# Shaping a minibinder for a Fusarium AA1-like protein

The starting design is a helical minibinder of 79 residues, modelled against an AA1-like domain-containing protein from Fusarium.

Target sequence: MFVPLLLLNFLLPSTLAAPHLKARDCQVKELPVSLTDAYIDGNNKNNVSFRVYSEDTETRCPPLNQDPQKNTAKPFTSKNVYACTDPSVTFSFNGDDGQLRIWINNDKGSFGGSVTITNPSSEVISTTLKCQDA

Starting binder sequence: MTEEERKIEAWADAYFAEQMRRLRPQKRNAPDVTISREIIEKSVFANPNKLREIAEENGFSLDGFKEALRERVKAAEPL

Folding the sequences together gives this model.
């Protein structure tokens, strides 16, 4: 009577350690941001530019080489997301209501929020992005 | 497939899935706005130091890891 040694071999779990990534959820609930140098193109109201400052980044939105206010041949639409110079920061702008939506996806988590910009201003606009995980 | 290639594929799967998971709330909260492959690519490659750390800590080619991530971006649909 031969004990099937082969059956014992298939009892070994075929477990491979899955890759583990560090921050899968927000490390903080809120991310304070400041916007400066907000500008809206008078001829194409969806064309916006601004700077974003946070604890983790300082970036121009959009990058200069993608700024439609310097080249109106490629205007923005309110239906698209655009990246800043730091691509961890993205935005969408609707010139009809002045809604600027901002997202930051970084090591601290995924954050989003919006501000209303209806008039160009050199003043600082402060807001807080919220954790969007889950 | 080599052991290095298997590690690269597993880590590319995990890293790409995590970046897509982080983009889903953005689409959920703004369903009228399209997240293009260009934005997905920029999101995936936004933290080059993290990509280098992963490759170094786990003993595989950074260039191979980046190429595996690019393949996943190409296969992705806009959100």
């Amino acid at each position: 009577m031969f004990v099937p040694l082969l059956l014992l071999n298939f009892l070994l779990p075929s477990t491979l350690a899955a890759p583990h990534l560090k921050a899968r959820d927000c490390q903080v609930k809120e991310l304070p941001v400041s916007l400066t140098d907000a500008y809206i193109d008078g001829n194409n109201k969806n064309n916006v530019s601004f700077r974003v400052y946070s604890e983790d980044t300082e970036t121009r939105c959009p990058p200069l080489n993608q700024d439609p206010q310097k080249n109106t041949a490629k205007p923005f639409t309110s239906k698209n997301v655009y990246a800043c110079t730091d691509p961890s920061v993205t935005f969408s702008f609707n010139g009809d209501d002045g809604q600027l939506r901002i997202w930051i996806n970084n090591d601290k988590g995924s954050f989003g929020g919006s501000v209303t910009i209806t008039n160009p201003s050199s003043e600082v606009i402060s807001t807080t992005l919220k954790c969007q995980d889950a | 497939m080599t052991e290095e290639e298997r590690k690269i594929e597993a880590w590319a799967d995990a890293y790409f899935a995590e970046q897509m998971r982080r983009l889903r709330p953005q689409k959920r909260n703004a369903p009228d706005v399209t997240i293009s492959r260009e934005i997905i690519e920029k999101s995936v490659f936004a933290n080059p130091n993290k990509l280098r750390e992963i490759a170094e800590e786990n003993g595989f080619s950074l260039d191979g890891f980046k190429e595996a991530l690019r393949e996943r971006v190409k296969a992705a649909e806009p959100l």

The binder's first helix runs from the target's P19 and L21 to its strand residue W103, which meets binder Q26. In the following loop, D32 forms a salt bridge with target R101, and T34 makes backbone hydrogen bonds with target K79 and V81. The second helix sets I39 against target V81, Y82 and A83.

All structures and outcomes here come from computed predictions, not from measurements of affinity. Each candidate is made from, and compared with, the baseline, meaning the best design so far.

## 1. L23T and I39M

Together, L23T and I39M are predicted to weaken binding sharply. In the baseline, L23 only grazes target N105, while I39 rests on target V81, Y82 and A83. Disturbing that isoleucine's fit is a plausible cause, but the candidate cannot be placed reliably enough to tell.

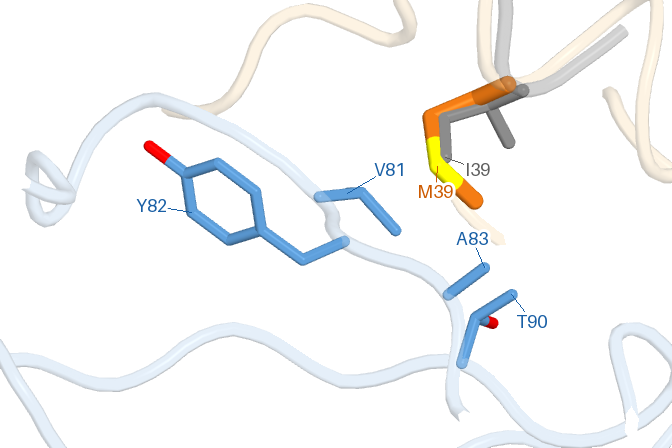
I39M beside target V81, Y82 and A83, with the old side chain in gray, the new one in orange and target residues in blue. The close-ups each come from a single predicted structure, whose polar contacts are dashed; the text goes by what most predictions agree on, which may be fewer bonds.

## 2. Y15R, R21K, R28K and I39Q

The replacements Y15R, R21K, R28K and I39Q greatly weaken predicted binding. Lysine keeps the charge at binder position 21, yet loses the salt bridge to target D25 and the hydrogen bond to target R24's backbone. Binder Q39 gains a hydrogen bond to target A83's backbone, but its polar amide may suit this largely nonpolar patch poorly.

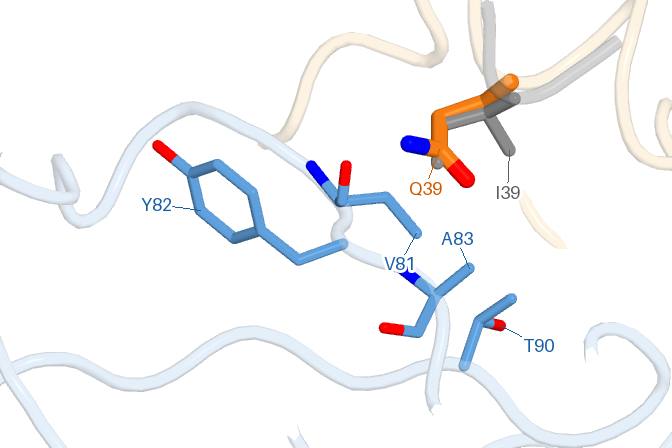
I39Q with target V81, Y82, A83 and T90.

## 3. Q26M and V33I

Combining Q26M with V33I is predicted to strengthen binding. Methionine gives up glutamine's hydrogen bond to target T90 but stays against target W103. Isoleucine, one carbon larger than valine, keeps target K79 and V81 and also reaches W103. Better nonpolar cover for the tryptophan ring probably explains the gain, and both replacements enter the baseline.

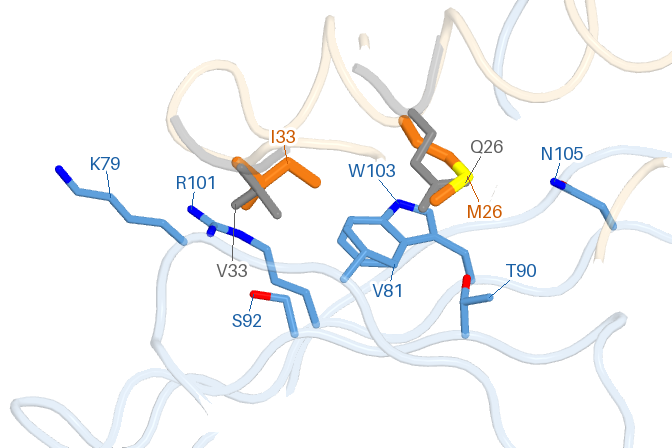
V33I and Q26M among target K79, V81, T90 and W103.

## 4. A10V, W11D, E18M and R21Q

Predicted binding strengthens with A10V, W11D, E18M and R21Q. Where E18 only skimmed the surface, M18 lies along target L21, K22 and A23. Binder Q21 also meets A23, and binder I54 reaches target L21, while positions 10 and 11 let go of target P19. The helix seems to redistribute its grip, though no single replacement can claim the credit. All four are carried forward.

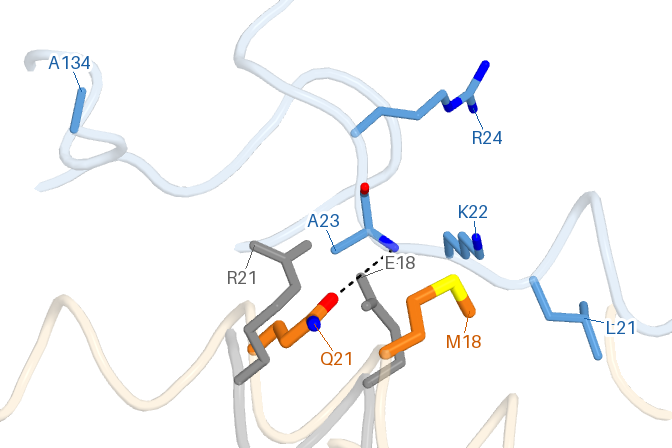
E18M and R21Q near target L21, K22, A23 and A134.

## 5. V10A and D11W

Restoring two original residues through V10A and D11W is predicted to weaken binding. The binder regains target P19, but its Q21 loses target A23 and its I54 loses target L21. V10 and D11 therefore appear useful as a pair despite their modest contacts, and they stay.

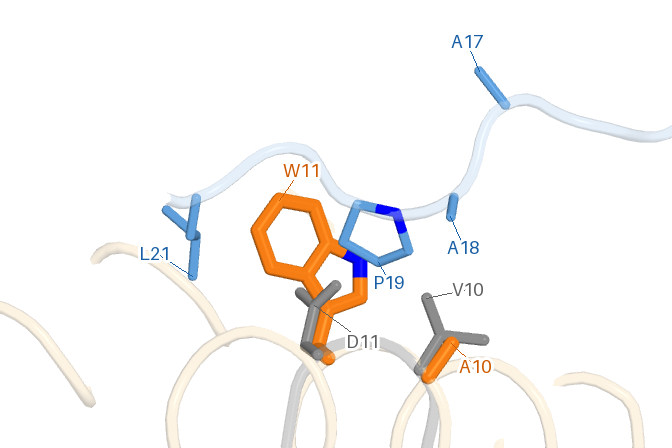
D11W and V10A alongside target A18, P19 and L21.

## 6. T34I and K50V

With T34I and K50V, binding is expected to weaken. Binder I34 preserves the backbone hydrogen bonds to target K79 and V81 and adds packing against K79, while position 50 makes no lasting contact either way. Elsewhere, binder R22 loses target N105 and binder I54 loses target L21, so the cost may be indirect.

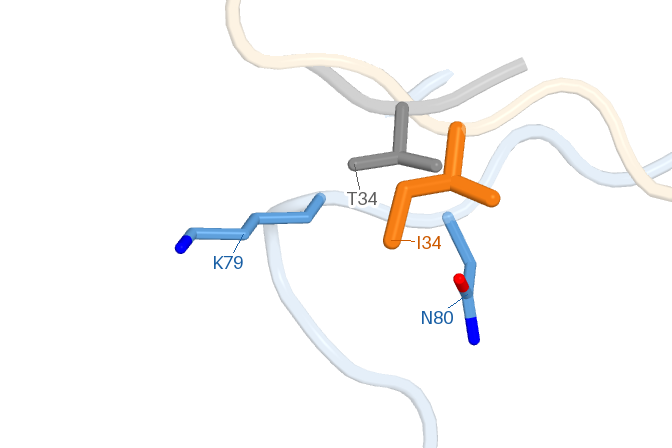
T34I next to target K79 and N80.

## 7. R28N and I33M

The pair R28N and I33M is predicted to weaken binding considerably. The shorter asparagine loses arginine's hydrogen bond to the backbone of target Q132. Binder M33 touches target K79, V81 and S92 but leaves W103, suggesting that a flexible chain settles differently from branched isoleucine.

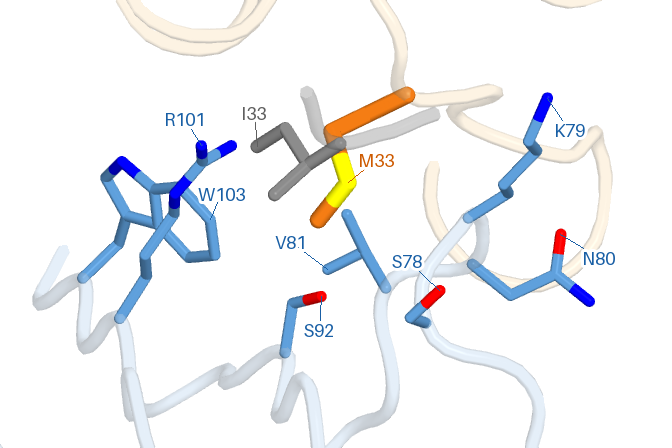
I33M amid target K79, V81, S92 and W103.

## 8. M26E and N58W

Introducing M26E and N58W severely weakens predicted binding, and no dependable bound arrangement emerges. In the baseline, M26 lies against target W103, while N58 has no stable partner on the target. A carboxylate is costly to strip of water and may be unwelcome on that ring, although the binder's bulky new tryptophan could also matter.

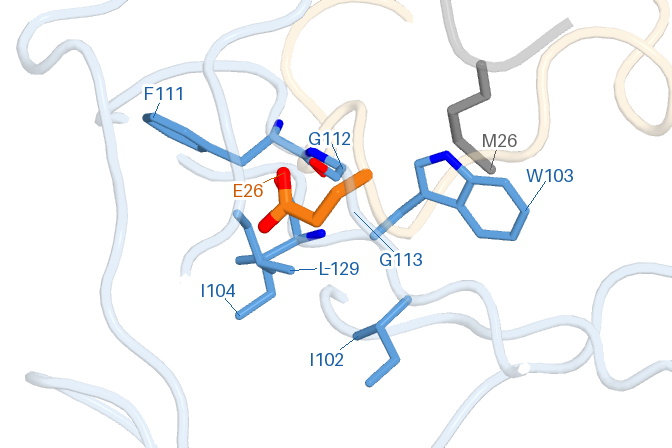
M26E, with the candidate superimposed on the baseline's pose, shown with target I102, W103 and I104.

## 9. A14Y, M18D, I33M and K42Q

A candidate carrying A14Y, M18D, I33M and K42Q is predicted to bind far more weakly. Binder D18 only brushes the stretch that M18 covered, and binder Y15 loses target L21. This time M33 keeps target W103, so losing that contact cannot explain both candidates with this methionine. Looser packing along the first helix may contribute.

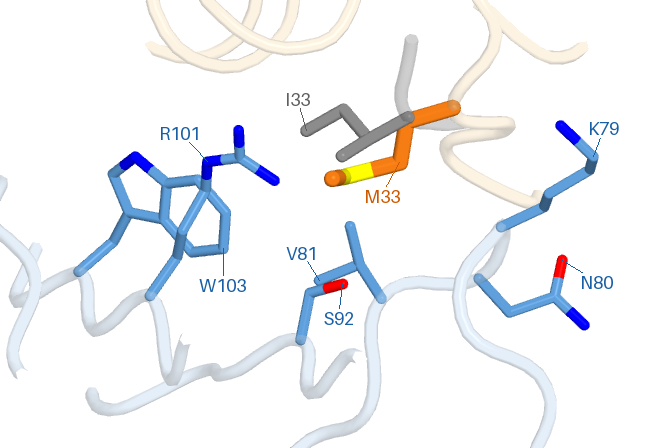
I33M with target N80, V81, S92 and W103.

## 10. M18Q, A30Q, D32A and T34F

Modelled binding weakens drastically with M18Q, A30Q, D32A and T34F. Alanine cannot form D32's salt bridge to target R101, and phenylalanine adds bulk where the binder's backbone pairs with target K79 and V81. Either could unseat the loop, but the candidate's placement is too uncertain to confirm this.

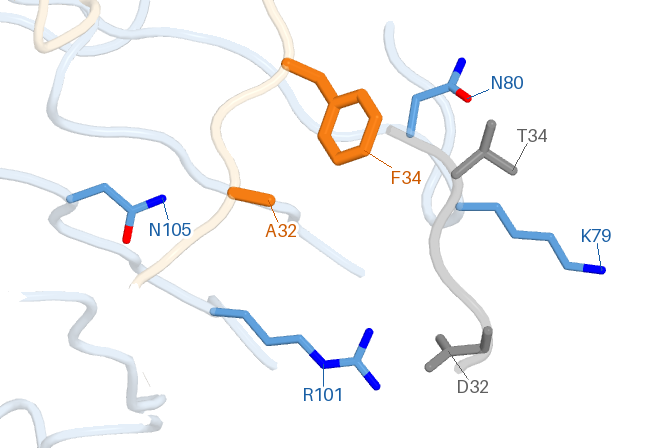
T34F and D32A overlaid on the baseline's pose, with target K79, N80 and R101.

## 11. M18E, M26P, I33V and N47H

The set M18E, M26P, I33V and N47H is predicted to weaken binding greatly. It shortens both M26 and I33, the binder's partners for target W103, and puts a proline, which lacks a backbone hydrogen bond donor, in the first helix. Without a trustworthy pose, these remain possible causes only.

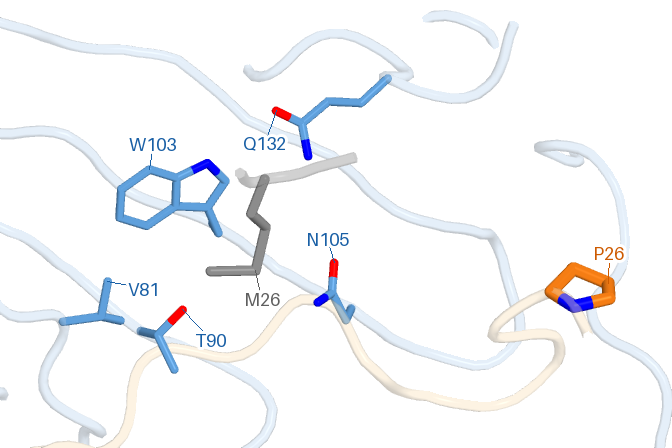
M26P placed on the baseline's pose, near target V81, T90 and W103.

## 12. Y15Q and T34S

Making Y15Q and T34S brings a steep fall in predicted binding and leaves the binder's position unresolved. In the baseline, Y15 leans on target L21 and T34 pairs with the target's backbone. Serine can make the same backbone bonds, so the cost may lie in losing tyrosine's ring or threonine's branching, which favors an extended chain.

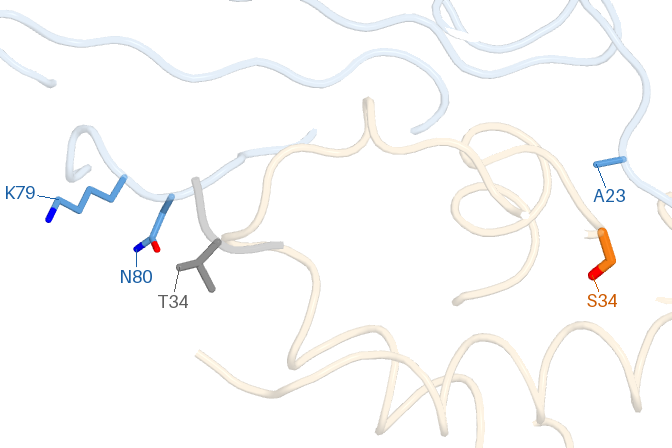
T34S mapped onto the baseline's pose, beside target K79 and N80.

## 13. M26V and I54N

Binding is predicted to be much weaker with M26V and I54N, and the candidate has no convincing docked position. Valine is nonpolar, but may be too short to replace methionine against target W103. Asparagine, meanwhile, puts a polar group where binder I54 met target L21.

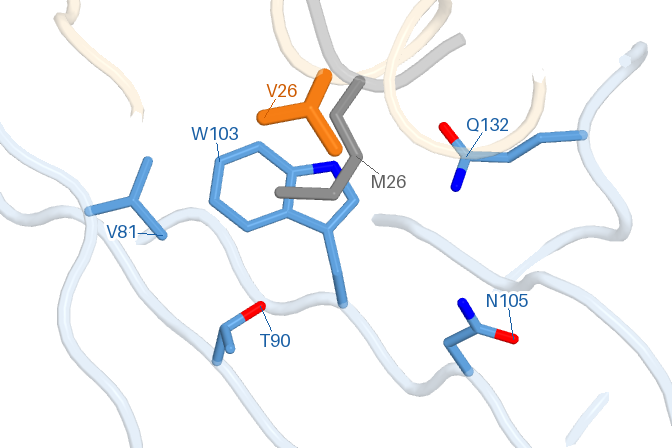
M26V with target T90, W103 and N105.

## 14. M26W and D32Y

The aromatic replacements M26W and D32Y are predicted to weaken binding substantially. Binder W26 looks well accommodated, contacting target T90 and W103 and hydrogen bonding to target S110. Tyrosine, however, forfeits the salt bridge to target R101, and binder M18 slips off target L21. Those losses may outweigh the new contacts.

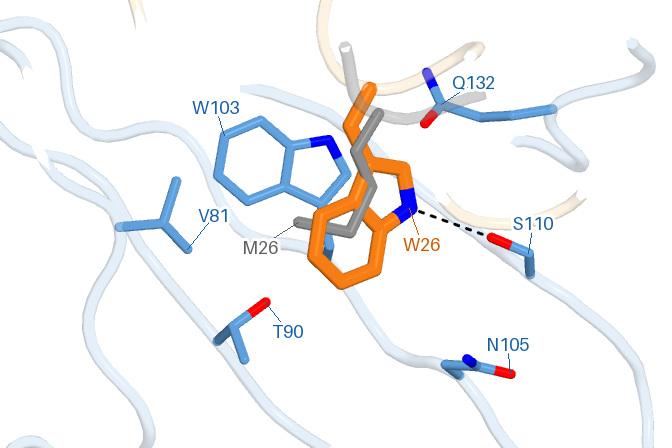
M26W among target T90, W103 and S110.

## 15. R28L and I39L

Two leucines, R28L and I39L, weaken predicted binding. Binder positions 28 and 29 both lose their hydrogen bonds to target Q132. L39 keeps target V81 and A83 but misses Y82, a hint that shape matters here, since leucine and isoleucine differ only in where they branch.

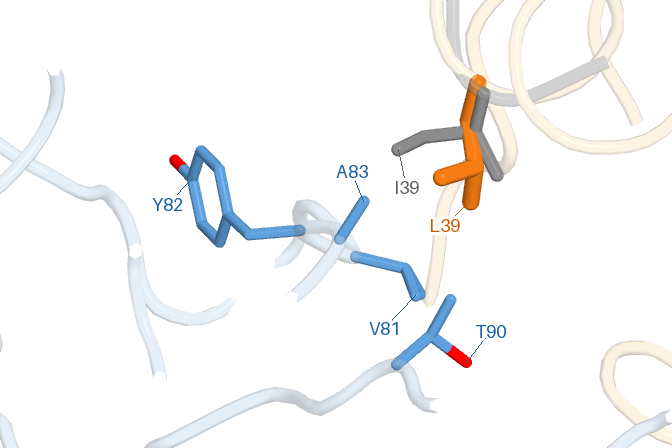
I39L beside target V81, Y82 and A83.

## 16. D11K, A14E, M18E and N29R

Together, D11K, A14E, M18E and N29R are expected to weaken binding. Binder positions 11, 14 and 18 all disengage, and target L21 also loses binder Y15 and I54. The long charged side chains probably prefer water to that leucine. Binder R29 still touches target Q132, but without asparagine's hydrogen bond.

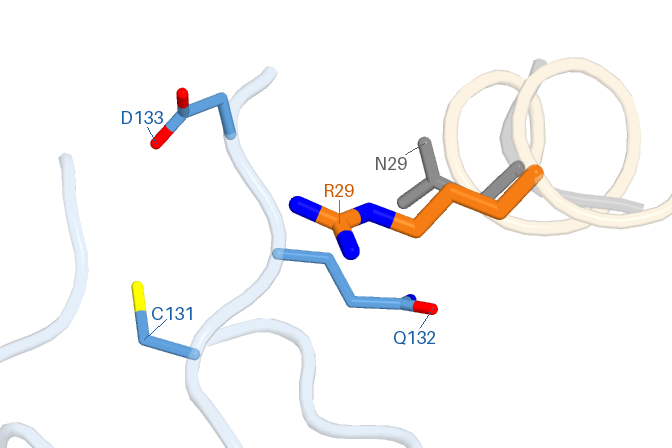
N29R near target C131, Q132 and D133.

## 17. M18D and A30S

M18D with A30S leaves predicted binding about the same. Binder D18 drops target L21 but keeps K22 and hydrogen bonds to the backbone of A23, while binder S30 settles against target R101. These gains may offset the lost packing, so methionine does not seem essential at position 18. The baseline is unchanged.

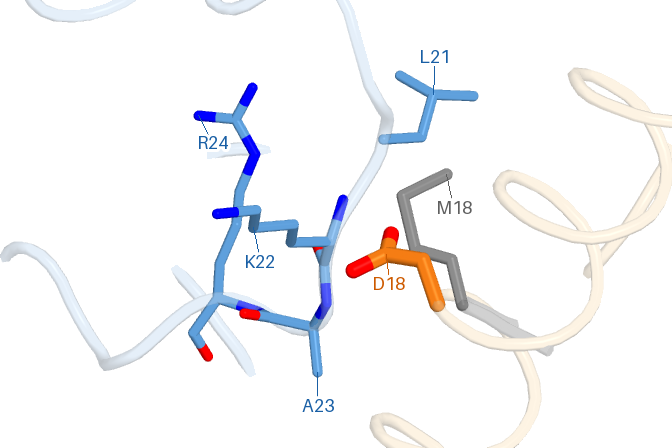
M18D alongside target L21, K22, A23 and R24.

## 18. Q21R and P25I

Q21R and P25I are predicted to strengthen binding. Binder position 21 trades contact with target A23 for a salt bridge to target D133. I25 keeps proline's contact with target Q132 and extends to D133, while binder R22 gains a salt bridge to target D25. Charge pairing and a more regular helix may outweigh the packing that binder D11, Y15 and M18 lose at target L21. Both replacements are kept.

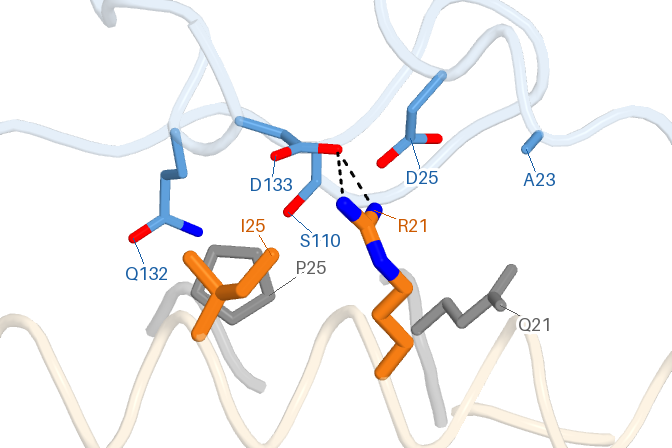
P25I and Q21R with target D25, Q132 and D133.

## The resulting design

Candidate 18 is the best design overall, with a confidently modelled interface and far stronger predicted binding than the start. It carries A10V, W11D, E18M, P25I, Q26M and V33I, and position 21 is back to its original arginine.

Final binder sequence: MTEEERKIEVDADAYFAMQMRRLRIMKRNAPDITISREIIEKSVFANPNKLREIAEENGFSLDGFKEALRERVKAAEPL

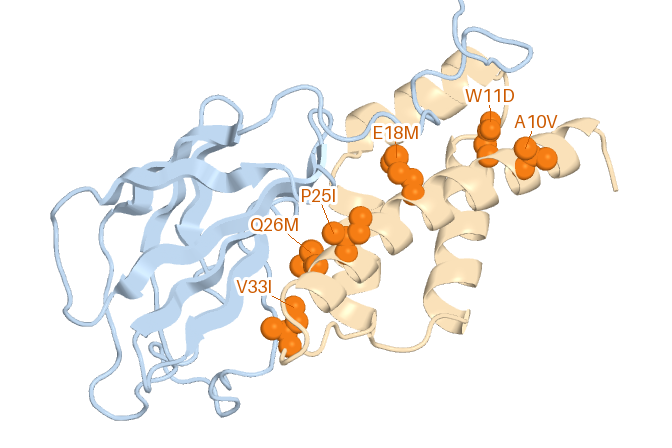
The whole final complex, with the target in pale blue, the binder in pale orange and side chains that differ from the start as orange spheres.

## What this target wants from a binder

The predictions favor nonpolar side chains of particular shapes: binder M26 and I33 around target W103, and binder I39 across target V81, Y82 and A83. Beside them, binder I25 lies against target Q132 and D133, and the small binder A46 meets target P87 and S88.

Around this packing, they favor complementary charges, with binder D32 facing target R101, and binder R21 and R22 facing target D133 and D25 respectively. Binder K42 hydrogen bonds to target Q66, and threonine is the preferred residue among those tried at binder position 34, where the backbone pairs with target K79. Packing on target L21 appears more negotiable.

Because replacements always come in groups, lessons about single positions are inferences. With that caution, the predictions argue against charged or short side chains at binder position 26, methionine at 33, and giving up R28, D32, T34 or I39. They favor adding contacts while keeping the cover on target W103 and the salt bridge to target R101 intact.